Redesigning a nanobody against FK506-binding protein 1

The target was a fungal FK506-binding protein 1, from a family of enzymes that isomerize peptide bonds preceding proline.

Target sequence: MGVEKTIITQGSGPSPQVGQKVTMEYTGWLQKEDGTKGDQFDTSVGRGDFVVNIGVGQVIKGWDEGVTQMKLGEKATLHISPDYGYGPRGFPGAIPPNSTLIFDVELKKIG

Starting nanobody: EVQLVESGGGLVQAGGSLRLSCVASGITKLSEHMAWYRQPPGNERDWVATILGFSTYYADSVKGRFTVSRDNAKNTLYLQMNSLEPEDTATYYCWDYIKDIWGQGTLVTVSS

The predicted pose of the binder on its target:
Amino acid sequence: MGVEKTIITQGSGPSPQVGQKVTMEYTGWLQKEDGTKGDQFDTSVGRGDFVVNIGVGQVIKGWDEGVTQMKLGEKATLHISPDYGYGPRGFPGAIPPNSTLIFDVELKKIG
Amino acid sequence: EVQLVESGGGLVQAGGSLRLSCVASGITKLSEHMAWYRQPPGNERDWVATILGFSTYYADSVKGRFTVSRDNAKNTLYLQMNSLEPEDTATYYCWDYIKDIWGQGTLVTVSS
């Protein structure tokens, strides 16, 4: 059912607007049937921060909608349904069809 | 209208190397979710490699020989192909998963 955000650490700054550059730290997992984190498919940890323009189709829909709801400095978990992720197609080699995704994310910088 | 444009294909002898490039036309940036596919003559389009954020994935037939990478400053996706074999002969396509757009392809011919 889209993206569900659960705050780990509250932020206090603004939220990014559509098209703004954001600097993020994240780790992504496939969700298991019991709702817990399964196989990790990507992470920025140890690889430099992730910089992207948000809300403009550079990333999956769940990120475009979830990250624009975050405040600067916020850490959160995003639960992303398949239709906001990689859908019935999946993404070859990485994401099976109809995968629900879990991301831990941190909004480190806007701009 | 956004188009992806592949380049770098050509004729190469077995054992050789080529680097393919993929750029988006206009002002559009490549998404963070890109893949390379190839279509051998008379065959279906096959998955070759995926880049998803910081992680890369490869078909078994190309592991250890091909490397997918991106240069964000140049807005360019690359496929480095080493130790080429005649079986690698195909038209190579880049695919932007998020935007669901394909390039027109670049032909790679590997002679024995």
């Amino acid at each position: 059912m889209g993206v569900e955000k659960t705050i780990i650490t509250q932020g206090s700054g603004p939220s990014p607007q559509v098209g703004q550059k954001v600097t993020m730290e994240y780790t992504g997992w496939l969700q298991k049937e019991d709702g817990t984190k399964g196989d990790q498919f990507d992470t920025s940890v140890g690889r430099g921060d992730f910089v992207v323009n948000i809300g403009v189709g550079q990333v999956i829909k769940g990120w475009d909608e979830g990250v624009t709801q975050m405040k600067l400095g916020e850490k959160a978990t995003l639960h992303i349904s398949p239709d906001y992720g990689y859908g019935p197609r999946g993404f070859p080699g990485a994401i099976p069809p109809n995968s629900t995704l879990i991301f831990d994310v941190e909004l480190k910088k806007i701009g | 209208e956004v188009q992806l444009v592949e380049s770098g294909g050509g004729l190469v002898q077995a054992g050789g190397s080529l680097r393919l490039s993929c750029v988006a036309s206009g002002i559009t940036k490549l998404s963070e979710h890109m893949a390379w596919y190839r279509q051998p003559p008379g065959n279906e389009r096959d998955w070759v490699a995926t880049i998803l954020g910081f992680s890369t994935y490869y078909a078994d037939s190309v592991k250890g020989r091909f490397t997918v990478s991106r240069d964000n400053a140049k807005n360019t996706l690359y496929l480095q192909m080493n130790s080429l074999e005649p079986e690698d002969t195909a038209t190579y396509y880049c695919w932007d998963y998020i935007k669901d757009i394909w390039g027109q392809g670049t032909l790679v011919t590997v002679s024995s």

The site on the target took in strand residues Tyr26, Phe41, Asp42 and Phe50, helical Tyr86, and loops including Ser44–Asp49, Gly57–Ile60 and Arg89–Ile95. Numbering runs sequentially along each chain, without an antibody scheme. All structures and binding effects here came from computation, not measurement. Each design added substitutions to the parent, the best nanobody up to that point.

Design 1. Leu30→Phe replaced a CDR1 residue that only grazed target Gln58. Basically, it left predicted binding where it was. The ring made equally little contact, so its bulk probably had nothing to work with. The parent stayed.

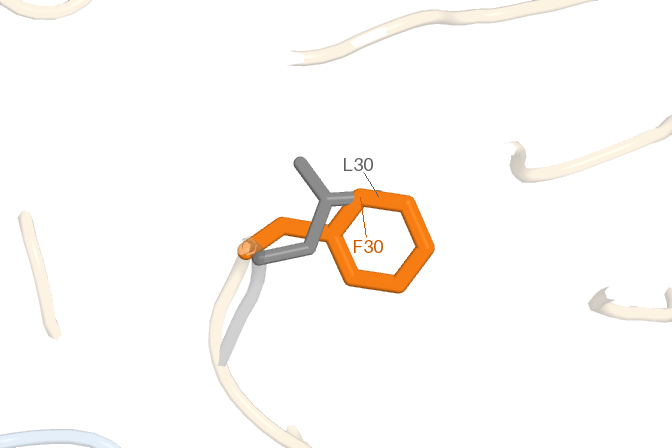
Leu30→Phe, with the old side chain gray and the new one orange; target residues, blue in these close-ups, are too distant to appear here. Throughout, dashed lines are the polar contacts of just the one model drawn; the text counts only contacts that most of the models share.

Design 2. His33→Met in CDR1 came with Asp100→Lys in CDR3. The histidine had hydrogen-bonded to target Tyr86 and rested against it and Phe91, while the aspartate formed a salt bridge with target Arg89. Put simply, the pair was predicted to stick about as well as before. Methionine lost the hydrogen bond but added target Val59, and lysine found no lasting partner. The polar contacts may have been dispensable or offset by new packing. Neither substitution was kept.

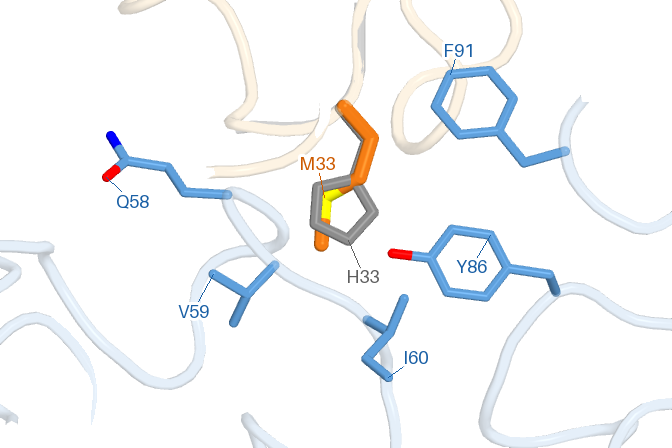
His33→Met among target Val59, Tyr86 and Phe91.

Design 3. Gly53→Asp added a side chain in CDR2, where glycine had brushed target Tyr26 and Asp42. The variant's predicted affinity decreased, and it was dropped. The aspartate hydrogen-bonded to target Tyr26 and met Phe50, but brought its negative charge close to Asp42. Repulsion, along with weakened CDR1 contact with target Gln58, probably outweighed the gains.

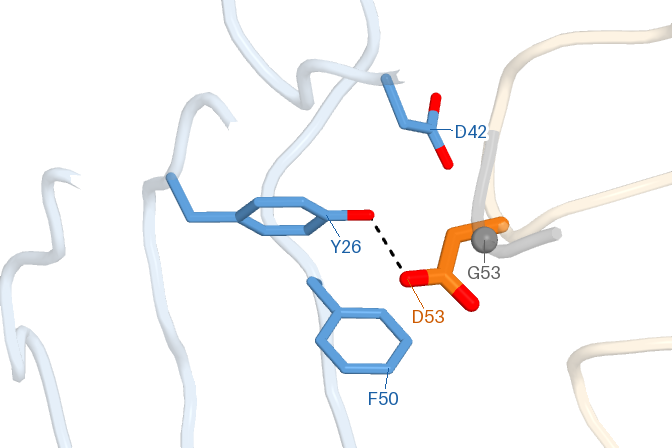
Gly53→Asp beside target Tyr26, Asp42 and Phe50.

Design 4. Ala35→Leu enlarged a CDR1 residue that scarcely reached target Phe91. The variant behaved as the parent's equal in the model and was not retained. Leucine settled against target Phe91 and Pro92, while the nanobody's Trp95 lost Phe91, suggesting that one hydrophobic contact had replaced another.

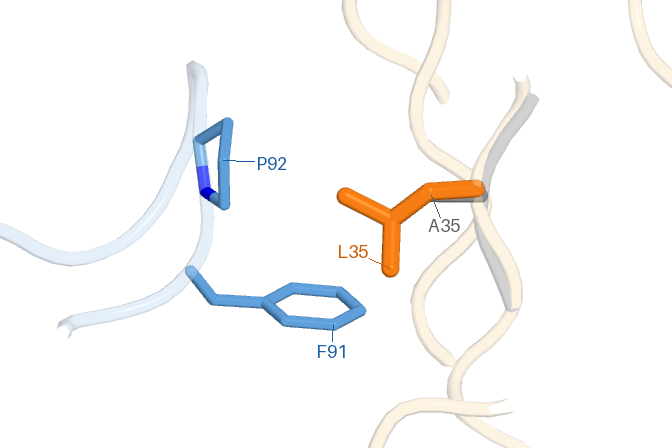
Ala35→Leu near target Phe91 and Pro92.

Design 5. Phe54→His in CDR2 was paired with Tyr97→Trp in CDR3. The phenylalanine had lain against target Tyr26, Ser44, Arg47 and Phe50; the tyrosine touched target Tyr86 and Phe91 and hydrogen-bonded to the Tyr86 backbone. Basically, the pair moved predicted binding nowhere. Histidine added hydrogen bonds to target Tyr26 and the Gly48 backbone. Tryptophan bonded to target Arg89 and Gly90 instead of Tyr86. The new bonds may only have repaid the cost of displacing water, and the parent stood.

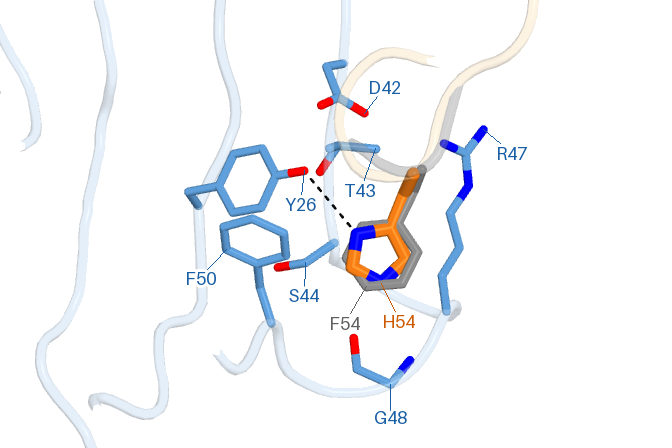
Phe54→His with target Tyr26, Arg47, Gly48 and Phe50.

Design 6. Lys29→Ser shortened a CDR1 residue on the fringe of target Gln58. Put simply, the nanobody was expected to hold on just as before. Serine was equally peripheral, so the lysine's charge apparently mattered little. The substitution was left behind.

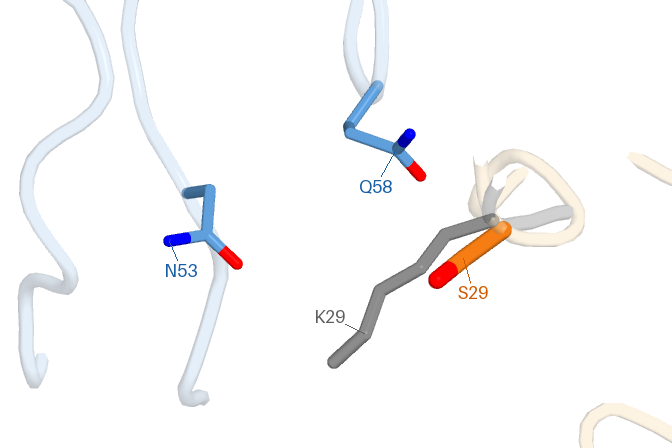
Lys29→Ser near target Asn53 and Gln58.

Design 7. Glu32→Asp trimmed a CDR1 side chain that had touched target Phe50 and Val59, at a position sharing a backbone hydrogen bond with Gln58. The variant's predicted affinity increased, making it the new parent. Aspartate retained only target Phe50, while the nanobody's Ile98 picked up Gln58. The shorter acid may have fitted more comfortably, but the contacts did not explain the gain.

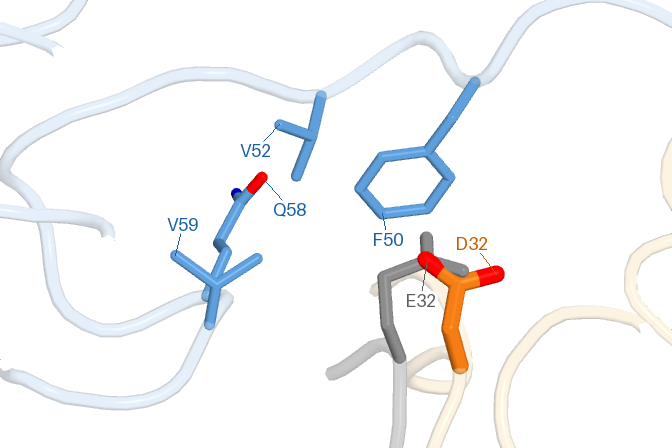
Glu32→Asp with target Phe50, Gln58 and Val59.

Design 8. Tyr97→Trp returned, now with Ile98→Tyr. In CDR3, the tyrosine had engaged target Tyr86 and Phe91, and the isoleucine Gln58 and Val59. The variant was computed to be equivalent to the parent, which stayed. Tryptophan again reached target Arg89 as the nanobody's Trp95 lost it, and the new tyrosine hydrogen-bonded to the target's Ile60 backbone. There seemed to be room for larger rings but no net reward.

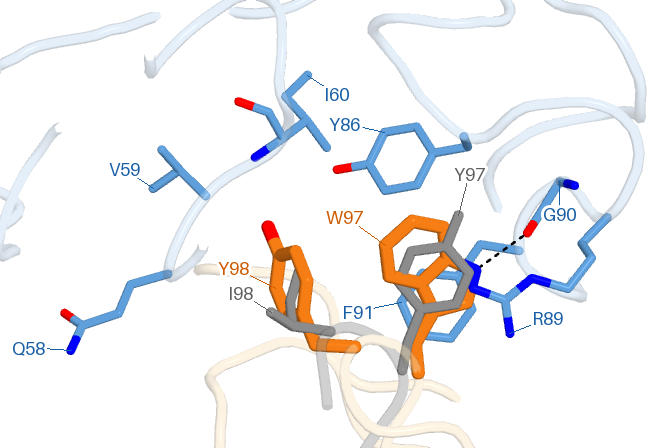
Tyr97→Trp and Ile98→Tyr with target Ile60, Tyr86, Arg89 and Phe91.

Design 9. Tyr57→Glu replaced a CDR2 ring that had covered target Gly93 and Ala94 and hydrogen-bonded to the Phe41 backbone. Basically, it pushed predicted binding downward, and it was discarded. Glutamate still touched the loop but lost the hydrogen bond. Tyrosine's reach and hydroxyl probably let it bridge the two parts of the site.

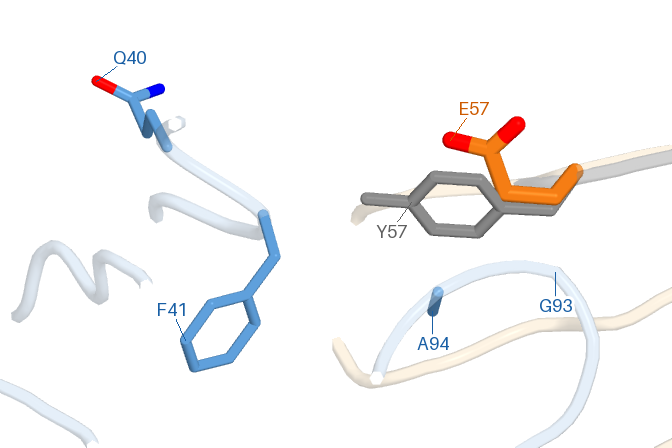
Tyr57→Glu near target Phe41, Gly93 and Ala94.

Design 10. Asp32→Thr changed the CDR1 residue resting against target Phe50. Put simply, the nanobody was predicted to stick less tightly, so aspartate stayed. Threonine kept that contact and added a hydrogen bond to the target's Gln58 backbone. Its branching or lack of charge may have hurt, though the contacts offered no clear reason.

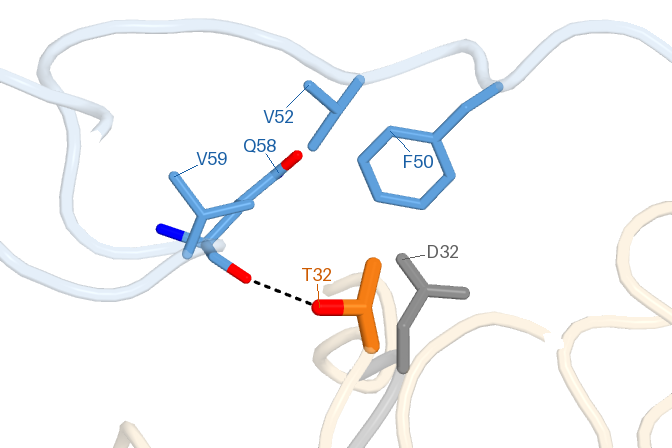
Asp32→Thr with target Phe50 and Gln58.

Design 11. His33→Gly and Asp100→Trp replaced the histidine against target Tyr86 and Phe91 and the aspartate paired with target Arg89. The variant's predicted affinity fell, and the parent remained. Glycine hardly reached Phe91, while tryptophan lay against Arg89 without a salt bridge. Design 2 had tolerated losing the same polar contacts, so the missing side chain at position 33 was a plausible cause, though the tryptophan could have contributed.

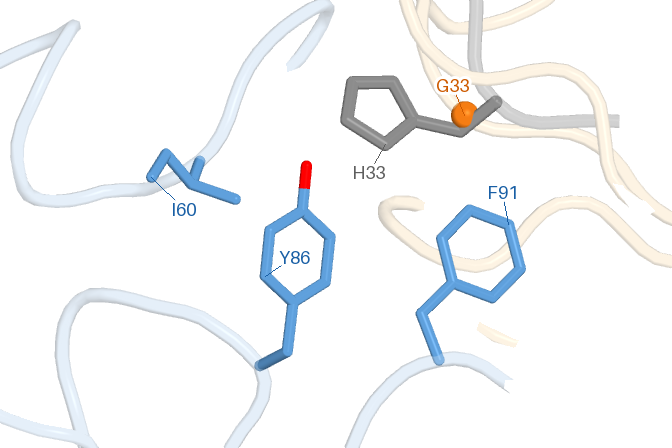
His33→Gly near target Ile60, Tyr86 and Phe91.

Design 12. Leu52→Pro altered a CDR2 residue nestled among target Phe41, Asp42, Phe91 and Ile95. The variant behaved as a compromised binder in the model and was set aside. Proline lost Phe41 and Ile95, and the nanobody's Phe54 and Ser55 lost hydrogen bonds to target Arg47 and Phe41, respectively. It probably underfilled the hydrophobic hollow and shifted the loop.

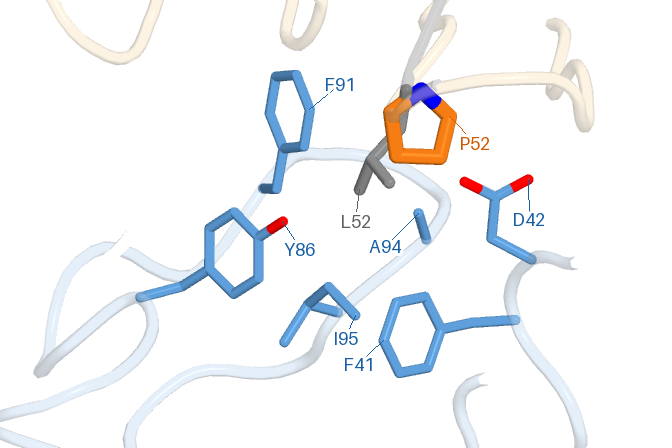
Leu52→Pro among target Phe41, Asp42, Phe91 and Ile95.

Design 13. Thr50→Phe and Leu52→Ser both changed CDR2. The threonine had touched target Phe91 and hydrogen-bonded to the Pro92 backbone, and the leucine occupied the neighboring hollow. Basically, the pair drove predicted binding far downward and was rejected. The new ring touched Phe91 without the hydrogen bond, and serine only skimmed target Asp42 and Tyr86. Either loss could have mattered; this design could not separate them.

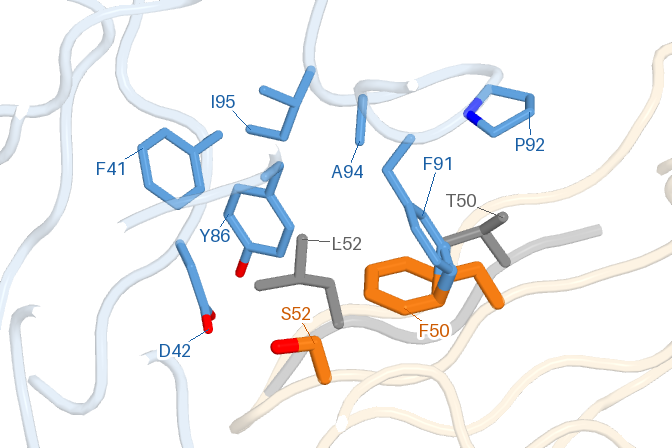
Leu52→Ser and Thr50→Phe with target Asp42, Tyr86, Phe91 and Pro92.

Design 14. His33→Asn and Tyr97→Arg replaced CDR1 and CDR3 residues that each hydrogen-bonded to target Tyr86 and lay against it and Phe91. Put simply, this nanobody was predicted to stick more tightly, and it became the parent. Both new residues preserved those contacts, and arginine added a hydrogen bond to the target's Gly90 backbone. Its long side chain suits backbone carbonyls, which may have offset the like charge of target Arg89 nearby. Neither substitution was tested alone, so they shared the credit.

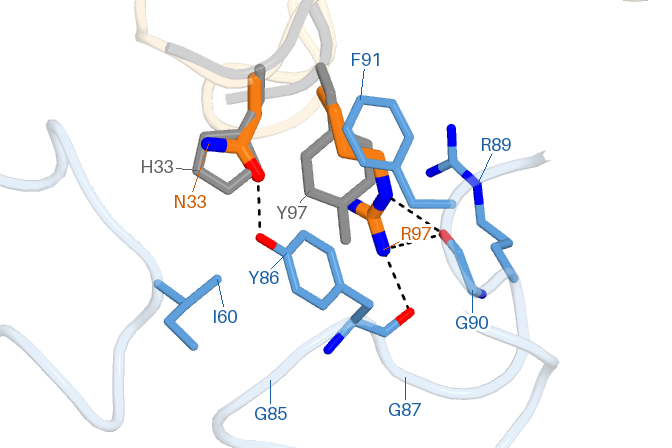
Tyr97→Arg and His33→Asn with target Tyr86, Arg89, Gly90 and Phe91.

Design 15. Asn33→Gln lengthened the CDR1 amide that met target Tyr86 and Phe91. The variant's predicted affinity was maintained, and asparagine stayed. Glutamine made the same contacts, suggesting that either length fitted. The nanobody's Asp100 lost its salt bridge to target Arg89, again without an evident penalty.

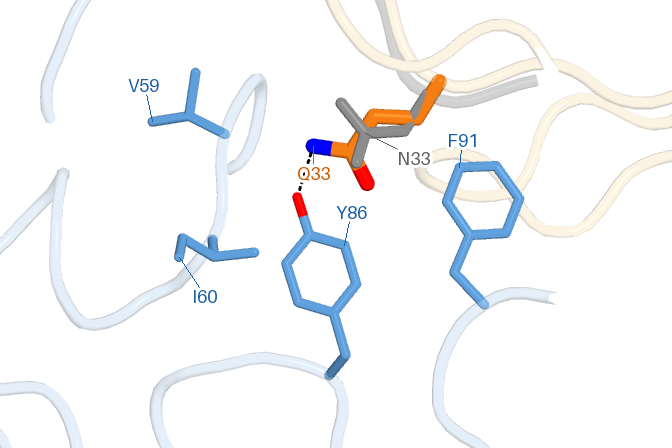
Asn33→Gln beside target Tyr86 and Phe91.

Design 16. Thr50→Phe now came alone, replacing the CDR2 threonine that touched target Phe91 and bonded to the Pro92 backbone. The variant was modelled as a severely compromised binder and was dropped. The ring spread over target Phe91, Pro92 and Ala94, but the hydrogen bond vanished and the nanobody's Trp95 lost Phe91. This spot apparently suited a small hydrogen-bond donor, and the same substitution could account for much of the loss in design 13.

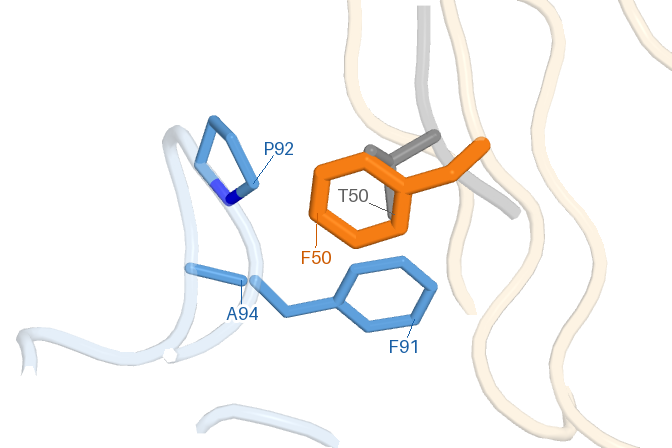
Thr50→Phe against target Phe91, Pro92 and Ala94.

Design 17. Phe54→Met and Tyr57→Met replaced CDR2 rings, the first against target Tyr26, Thr43, Ser44 and Arg47, the second spanning target Phe41, Gly93 and Ala94. Basically, the pair lowered predicted binding, so both rings stayed. Met54 kept its predecessor's contacts and added target Phe50, whereas Met57 lost the hydrogen bond to Phe41. That echoed design 9 and pointed toward position 57, without clearing position 54.

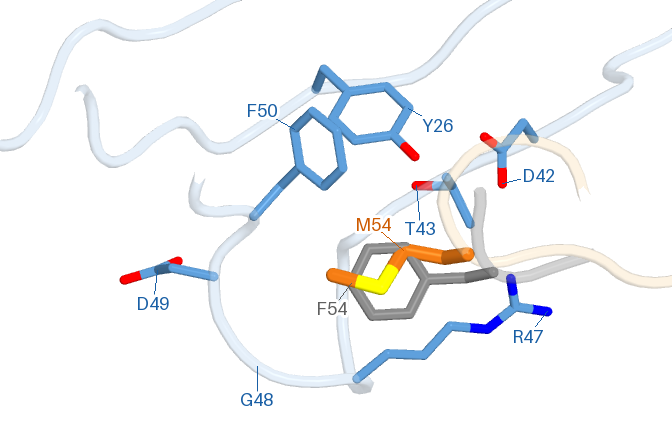
Phe54→Met with target Tyr26, Asp42, Arg47 and Phe50.

Design 18. Ser55→Thr added a methyl group to a CDR2 residue hydrogen-bonded to target Asp42, Arg47 and the Phe41 backbone. Put simply, the nanobody was expected to stick as before, and serine stayed. Threonine preserved the network and also leaned on target Phe41, suggesting that the shared hydroxyl was what counted.

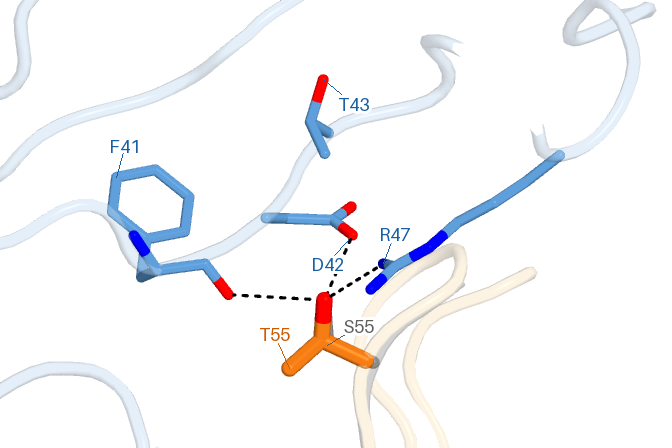
Ser55→Thr with target Phe41, Asp42 and Arg47.

The best nanobody overall was design 14, carrying Glu32→Asp, His33→Asn and Tyr97→Arg. It was predicted to bind far better than the starting one, with a confidently modelled interface.

Final nanobody: EVQLVESGGGLVQAGGSLRLSCVASGITKLSDNMAWYRQPPGNERDWVATILGFSTYYADSVKGRFTVSRDNAKNTLYLQMNSLEPEDTATYYCWDRIKDIWGQGTLVTVSS

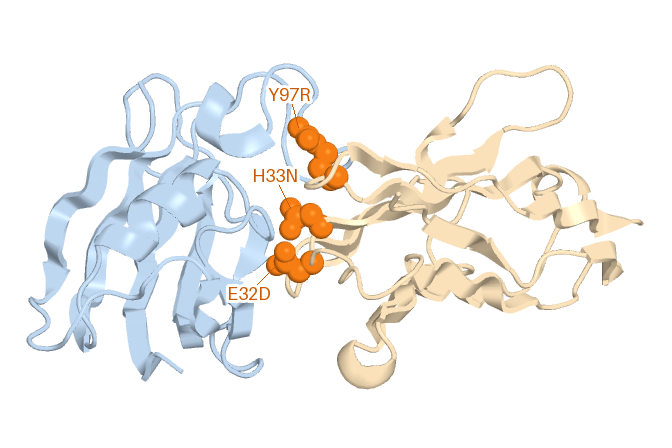
The final complex, with the target pale blue, the nanobody pale orange and the changed side chains as orange spheres.

For this target, the predictions favored a closely fitted CDR2: a small hydroxyl-bearing residue at 50 for the target's Pro92 backbone, leucine at 52 in the hollow by Phe41 and Ile95, and tyrosine at 57 reaching the Phe41 backbone. Serine or threonine served at 55, facing target Asp42 and Arg47, and a ring at 54 was the safer choice. Elsewhere on the nanobody, they favored aspartate at 32 against target Phe50, and an amide at 33 together with arginine at 97 around target Tyr86 and Phe91.

The predictions argued against a bulky ring at 50, proline at 52, an acid at 53 beside target Asp42, glutamate at 57, threonine at 32, and glycine at 33 combined with tryptophan at 100. Changes at 29, 30 and 35 made little difference, and extra contacts alone were a poor guide to predicted binding.